How does a binder grip a surface where arginines and acidic residues sit beside small nonpolar side chains and exposed backbone? Covering a polar group strips away its water, so each contact has to repay that cost. This site belongs to a stress-response A/B barrel domain-containing protein from Bacillales, and the binder is a nanobody. Every structure and outcome here reflects a computer model's view of the interface, and none was measured.

Target sequence: MIQRTVLVKFAETTTEEQLQEVVTRFKALESHLKGIVDLQAGLNFAEKSKEYQVVLMVRFENRAALDAYVENAEHQAVAAYIRENGRVDSIGVDIEI

Starting nanobody: QWQLVESGGGLVQAGGSLRLSCTASGFTFSKNDNGWYRQTAGNEREWVAFITTSGKIYYADSVKGRFTISRDNAKNTVYLQMNSLKPEDTAVYYCAARDIKDDVDEPYWGQGTPVTVSS

Modelled complex:
């Protein structure tokens, strides 16, 4: 299985309502994608990393499922929403579990 | 191969202005998110200004009202107009672009252009 975790930093002008909308849209992906084992998203409340306001987590059955997710139109629409609503940086990691 | 080339850095007095340019080859700015970042010695890079593929613009609070990002699609170039410069703006300025296909891809970075603001 592959676990992807992404920390997303937004501009100071991005509202909490917009951040929550990102979380909502990301969670909705689960019903549209095959090969997802688990999918979670939330707002970060840790003090030392609070500049990364949104955390996205997704676990895939295998590498083929991860590759299909990257090209998936519903996922790309969520990614476009993130970019258009003030994403200024991100940190992503992929691990095998 | 993607390449970014910055220019326009230099030494300027406080209150002065500079215009940075970043020209891309191997891809088009209009189809990628673009931004300017800066870095002082011993610190992490910090974002300064950002322009989306649709043309939405974001500024860091520390530069808002003083800096202006713009894009010239015909020249495949992004600019940063820096006005009312302060000694605190002294940094190496980097142009960055992100591929819109993958959430985890590292940005493509330019080599950086140093800016020094003297008091």

Numbering runs sequentially along each chain, without an antibody scheme. All mutations are in the binder, and each variant is built on and compared with the current lead, initially the starting design.

Binder F50 grazes target R87 and V88. Binder Y58 rests against target A11, N85 and G86 and hydrogen-bonds to the E84 and G86 backbone, while binder I100 meets target R83. Would F50D, Y58L and I100Q together be worth keeping?

Result: No, predicted binding declines sharply. The model cannot place the variant reliably, perhaps because the second binding loop, CDR2, loses two aromatic rings.

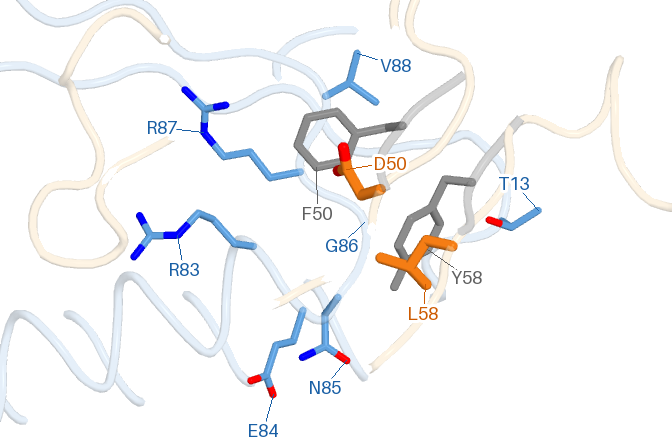
Y58L and F50D near target T13 and R83 to V88, with old side chains gray, new ones orange and target residues blue. In every panel, a dashed line is a polar contact in that particular model; a bond that most other predictions lack is treated as absent in the text.

Binder D33 forms salt bridges with target R83 and R87, binder K101 pairs with target E71, and binder V104 touches target R4 and G92. Do D33S, K101F and V104D leave the target bound more firmly?

Result: No, much less firmly, as modelled. No dependable pose emerges, and removing those charge pairs is a plausible cause.

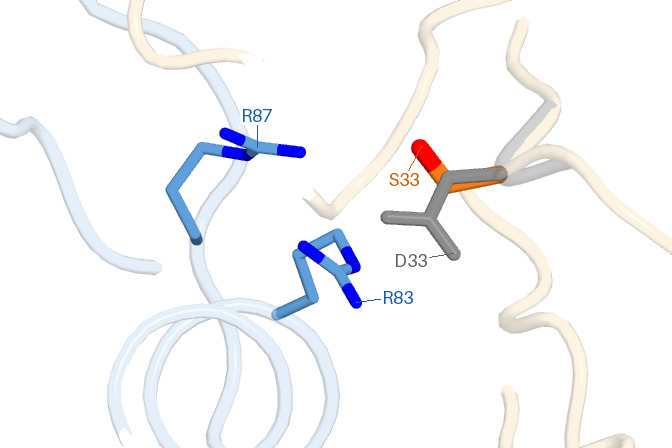
D33S near target R83 and R87, with the variant laid onto the earlier design's pose.

Binder T53 hydrogen-bonds to target E84, and binder Y58 covers the patch around target G86. Does binding get worse or better with T53S and Y58N?

Result: Much worse, the prediction says. The placement is uncertain, but asparagine is probably too small and polar to replace the ring.

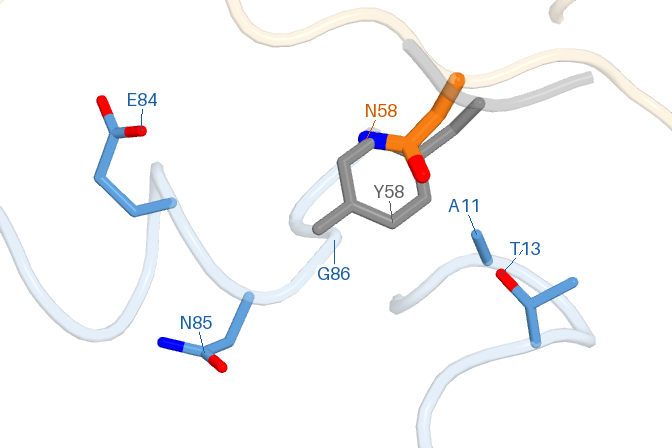
Y58N near target A11, N85 and G86.

In the binder's CDR3 loop, I100 contacts target R83, D102 pairs with target R4 and touches target V70, and the D103 backbone hydrogen-bonds to target S90. Are I100Y, D102W and D103T favourable or unfavourable together?

Result: Unfavourable for predicted binding. Binder Y100 and W102 still touch target R83 and V70 respectively, and binder T103 reaches target F26, H75, A79 and I82. However, target R4 loses its salt bridge and its contact with binder V104, which may outweigh those gains.

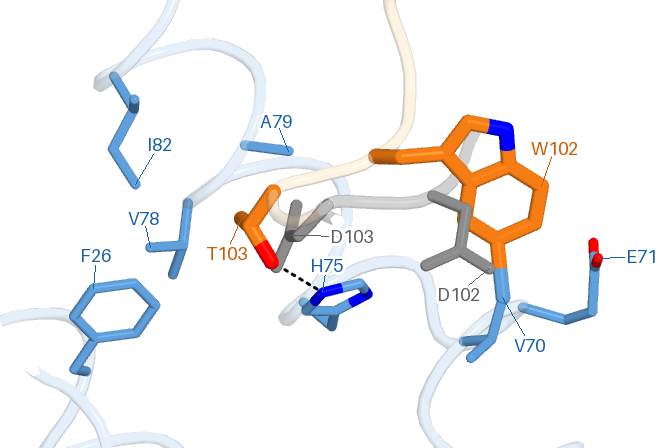
D103T and D102W near target F26, V70, H75, A79 and I82.

Suppose your budget covers only variants that improve binding. Does Y58T, which replaces the ring lying against target A11, N85 and G86, qualify?

Result: It doesn't; computed binding goes down. With this mutation alone the pose becomes unreliable, suggesting that a short hydroxyl-bearing side chain cannot stand in for tyrosine.

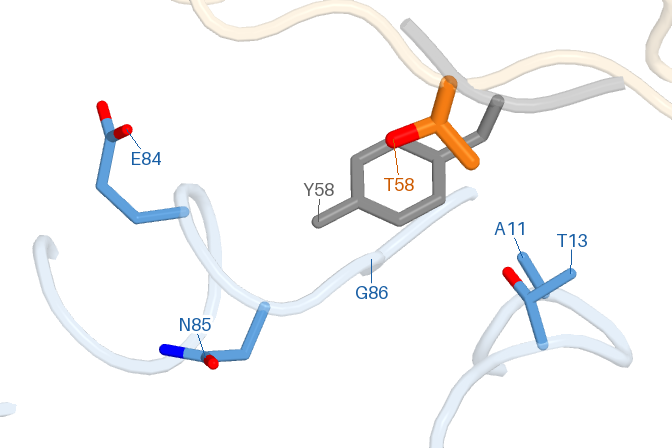
Y58T near target A11, N85 and G86.

Binder F50 skims target R87 and V88, binder Y58 lies over target G86, and binder D103 bonds through its backbone to target S90. Would F50W, Y58Q and D103S be worth adopting?

Result: No, expected binding falls steeply. There is no trustworthy pose to inspect, though losing the ring at 58 is again a suspect.

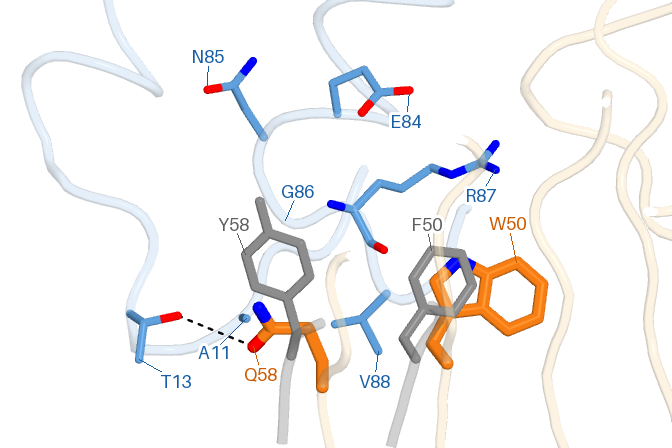
Y58Q and F50W near target A11 and E84 to V88.

Binder Y58 offers both packing and hydrogen bonds around target G86, whereas binder D99 has no lasting target contact. Is the target held more firmly with Y58F and D99P?

Result: Yes, more firmly in the prediction, and this becomes the current lead. Binder F58 still covers target A11, N85 and G86, so the hydroxyl's bonds appear dispensable. Binder R98 gains a hydrogen bond to the target V88 backbone and leaves the like-charged target R87, although the bond to target S90 goes. Binder P99 makes no steady contact and may shape the loop, but neither mutation can be credited alone.

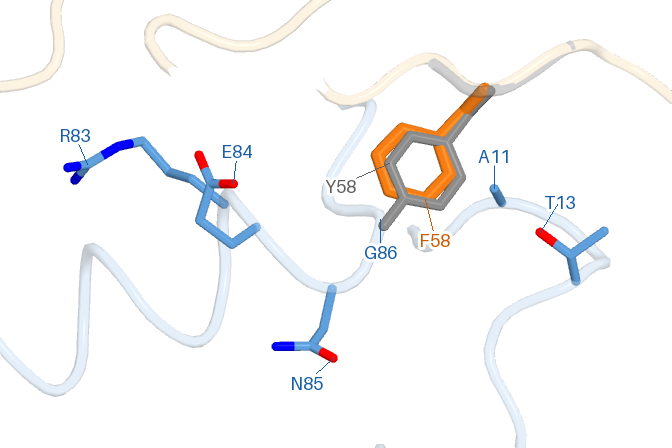
Y58F near target A11, N85 and G86.

Binder T52 touches target E84 and hydrogen-bonds to it. Does T52I make binding worse or better?

Result: Better, by the model's estimate, so T52I joins the current lead. Isoleucine keeps the packing without the hydrogen bond. Binder T53 gains a bond to target R83, while binder R98 loses its bond to target V88. The larger nonpolar side chain may fit better along the glutamate's carbon stem.

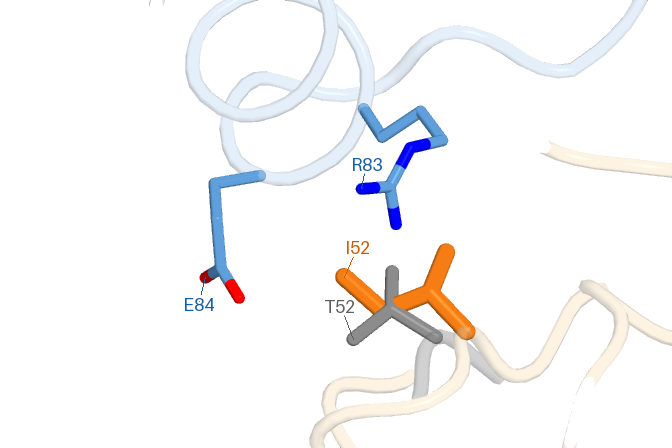
T52I near target R83 and E84.

Binder D33 pairs with target R83 and R87, and binder V104 sits against target R4 and G92. Is combining D33Y with V104Y favourable or unfavourable?

Result: Strongly unfavourable for modelled binding. The nanobody has no reliable placement. As with the D33S variant, two target arginines lose an acidic partner, though bulk at 104 could also matter.

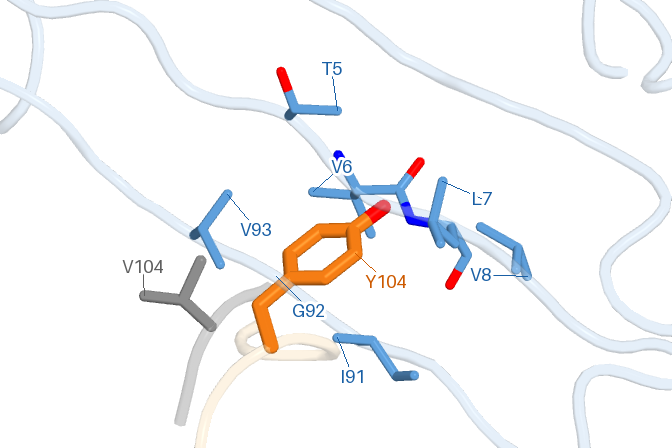
V104Y near target V6, G92 and V93, with the variant laid onto the earlier design's pose.

V104L lengthens the side chain touching target R4 and G92. If you can pay only for improvements, does it qualify?

Result: It doesn't; predicted binding is about flat, and valine stays. Leucine also reaches target V93 and D94, but binder D103 loses a hydrogen bond it has been making to target H75, so the effects may cancel.

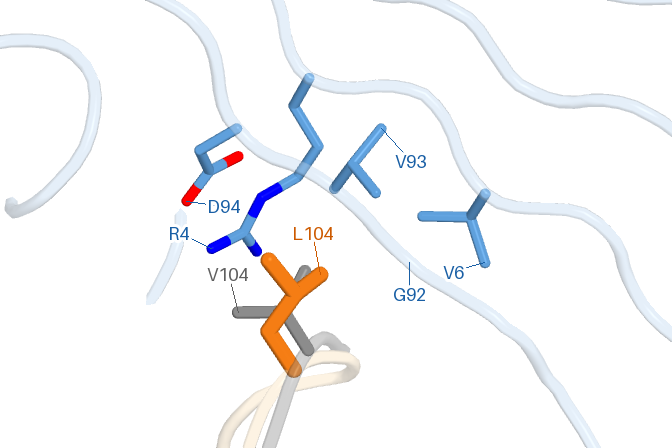
V104L near target R4, G92, V93 and D94.

Binder F58 covers target A11, N85 and G86, while binder P99 has no steady partner. Would F58M and P99A be worth keeping?

Result: No, computed binding declines greatly. Methionine touches target G86 and V88 but abandons A11 and N85, and alanine only brushes target R87. Binder T53 also loses its bond to target R83. A missing flat ring, a looser loop or both could be responsible.

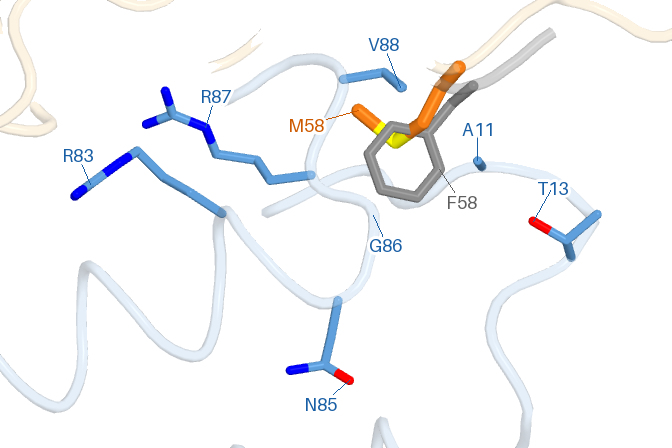
F58M near target A11, N85, G86 and V88.

Binder F58 lies on that same patch, binder I100 on target R83, and binder V104 on target R4 and G92. Do F58Y, I100V and V104T hold the target more firmly?

Result: No, far less firmly in the model. Tyrosine regains its backbone bonds but loses target N85, valine still meets target R83, and threonine adds a hydrogen bond to target R4. Binder D103 trades target H75 for V6. These modest shifts do not readily explain so large a drop.

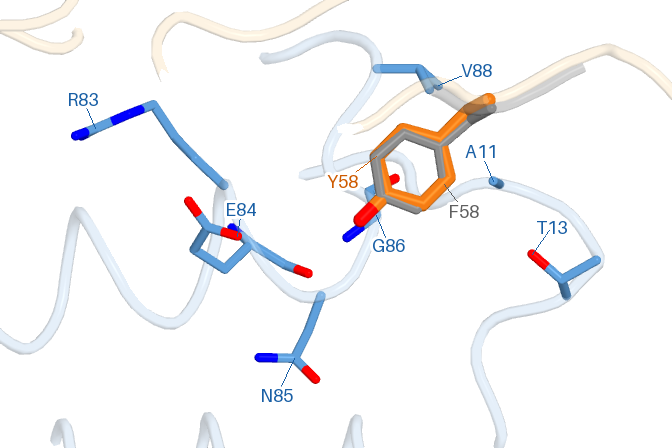
F58Y near target A11, E84, N85 and G86.

Binder I57 makes no persistent contact, while binder D102 bridges to target R4 and touches target V70. Is binding worse or better with I57T and D102T?

Result: Worse, according to the prediction. Neither threonine engages the target steadily, so the lost salt bridge is the likelier cause.

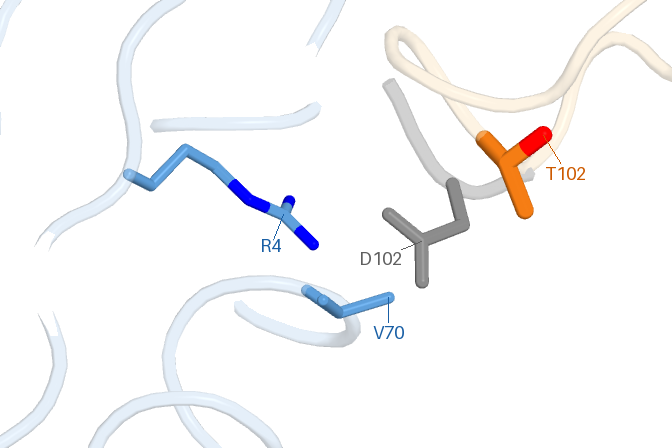
D102T near target R4 and V70.

D102E lengthens the acidic side chain that meets target R4 and V70. Is it favourable or unfavourable?

Result: Unfavourable for expected binding. Glutamate keeps both interactions, so the contacts do not explain this. Its extra flexibility may make the same salt bridge costlier to form.

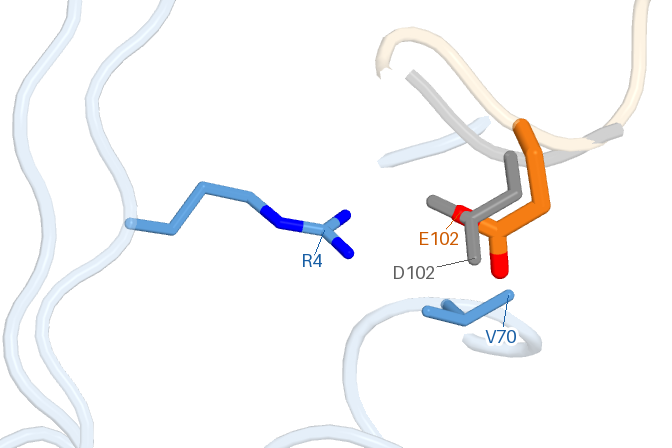
D102E near target R4 and V70.

Binder D103 hydrogen-bonds to target H75, and D103R reverses its charge. Does it qualify for a budget reserved for improvements?

Result: It doesn't; modelled binding drops heavily. Arginine forms salt bridges with target D67 and E71 and leans on target V70, while binder D102 loses target R4 and V70. The new pairs seem to displace a more valuable one.

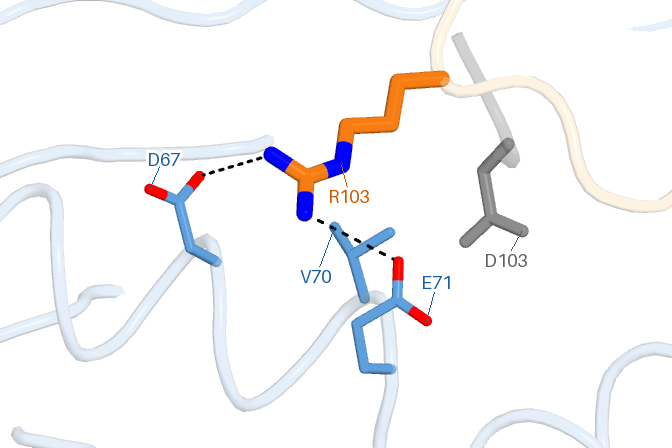
D103R near target D67, V70 and E71, with the old binder laid onto the new pose.

Binder F50 now rests on target V88, binder D103 bonds to target H75, and binder V104 touches target R4 and G92. Would F50I, D103F and V104T be worth adopting?

Result: Yes, predicted binding improves, and all three enter the current lead. Binder F103 nestles against target A79, I82, R83 and R87, and its backbone bonds to target S90. Isoleucine retains target V88, threonine adds a hydrogen bond to target R4, and binder R98 regains its bond to the target V88 backbone. Burying a ring among nonpolar residues and arginine stems plausibly helps, though no mutation is isolated.

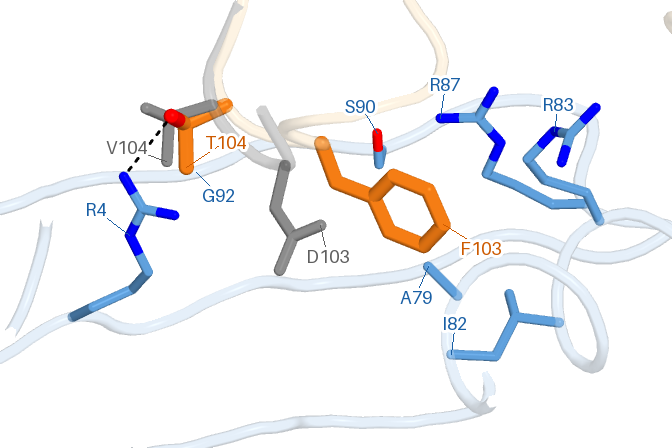
D103F and V104T near target R4, A79, I82, R83, R87, S90 and G92.

Binder I57 still has no regular target partner. Does I57T alone leave the target bound more firmly?

Result: No, about as firmly, as computed, and isoleucine stays. Threonine makes no steady contact either, which points to D102T as the cause of the earlier pair's decline.

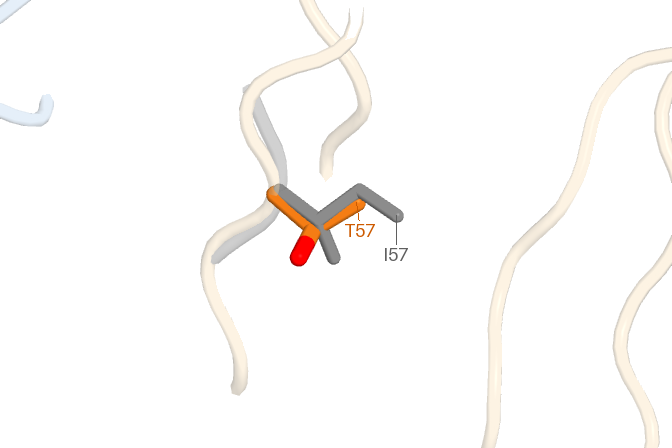
I57T, with no target residue close enough to draw.

Binder F58 covers target A11, N85 and G86, binder I100 meets target R83, and binder F103 occupies the patch around target I82. Does binding get worse or better with F58Y, I100G and F103D?

Result: Far worse, the model predicts. Tyrosine again exchanges target N85 for backbone bonds, glycine offers target R83 only a backbone hydrogen bond, and aspartate touches only target V6. Lost nonpolar packing probably accounts for much of this.

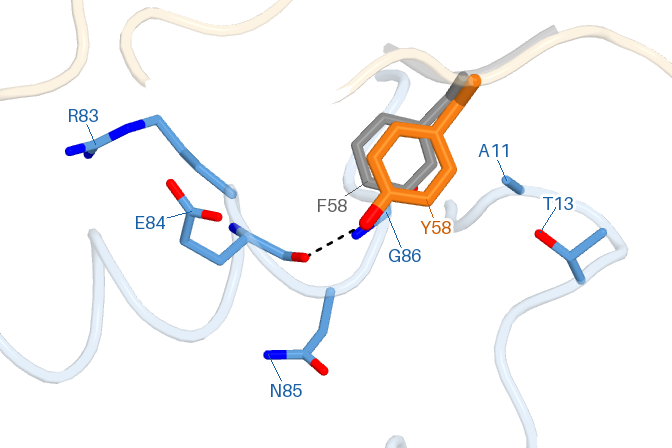
F58Y near target A11 and R83 to G86.

Binder I50 touches target V88, while binder T104 hydrogen-bonds to target R4 and lies against target G92. With funds only for stronger binders, would I50M plus T104D qualify?

Result: It wouldn't; predicted binding falls a long way. Methionine keeps target V88, but aspartate leaves target R4 and G92 for V6, and binder F103 slips off target R83. A charge at this packed position may unsettle CDR3, even with an arginine nearby.

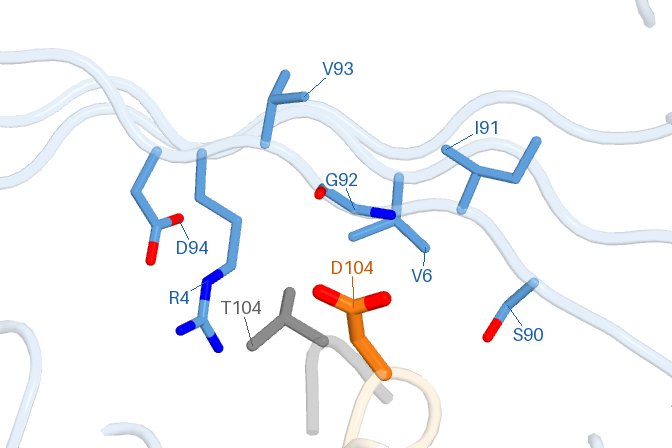
T104D near target R4, V6 and G92.

The best design overall carries F50I, T52I, Y58F, D99P, D103F and V104T. It is predicted to bind far better than the start, with a confidently modelled interface.

Final sequence: QWQLVESGGGLVQAGGSLRLSCTASGFTFSKNDNGWYRQTAGNEREWVAIIITSGKIFYADSVKGRFTISRDNAKNTVYLQMNSLKPEDTAVYYCAARPIKDFTDEPYWGQGTPVTVSS

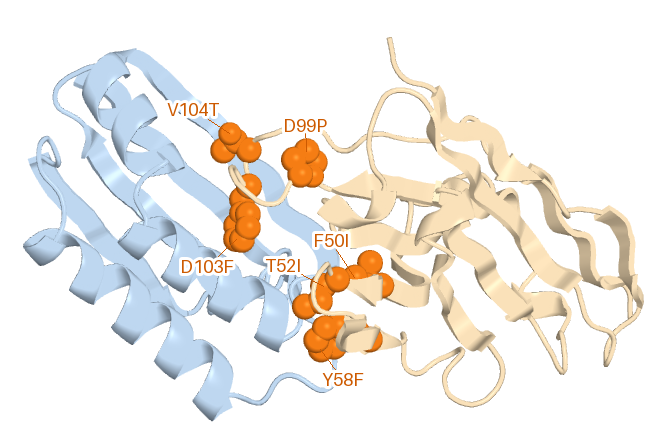
The whole final complex, with the target pale blue, the binder pale orange and side chains that differ from the start as orange spheres.

The predictions favor nonpolar packing framed by well-placed charges. Binder position 58 wants an aromatic ring over target A11, N85 and G86, and isoleucine suits position 52 beside target E84. Binder F103 against the helix at target A79 to R83, I50 on target V88 and T104 at target R4 are supported as a set, while P99 is supported only alongside F58.

They also favor keeping binder D33 with target R83 and R87, and binder D102 with target R4, where even glutamate does less well. The best design retains binder W47 and Y37 at target V88, R98 at target D89, I100 at target R83 and K101 at target E71, though none is tested alone. For predicted binding, avoid nonaromatic residues at 58, arginine at 103, and probably aspartate at 104 or loss of the acid at 33. Judge any new hydrogen bond or salt bridge by what it displaces as well as what it adds.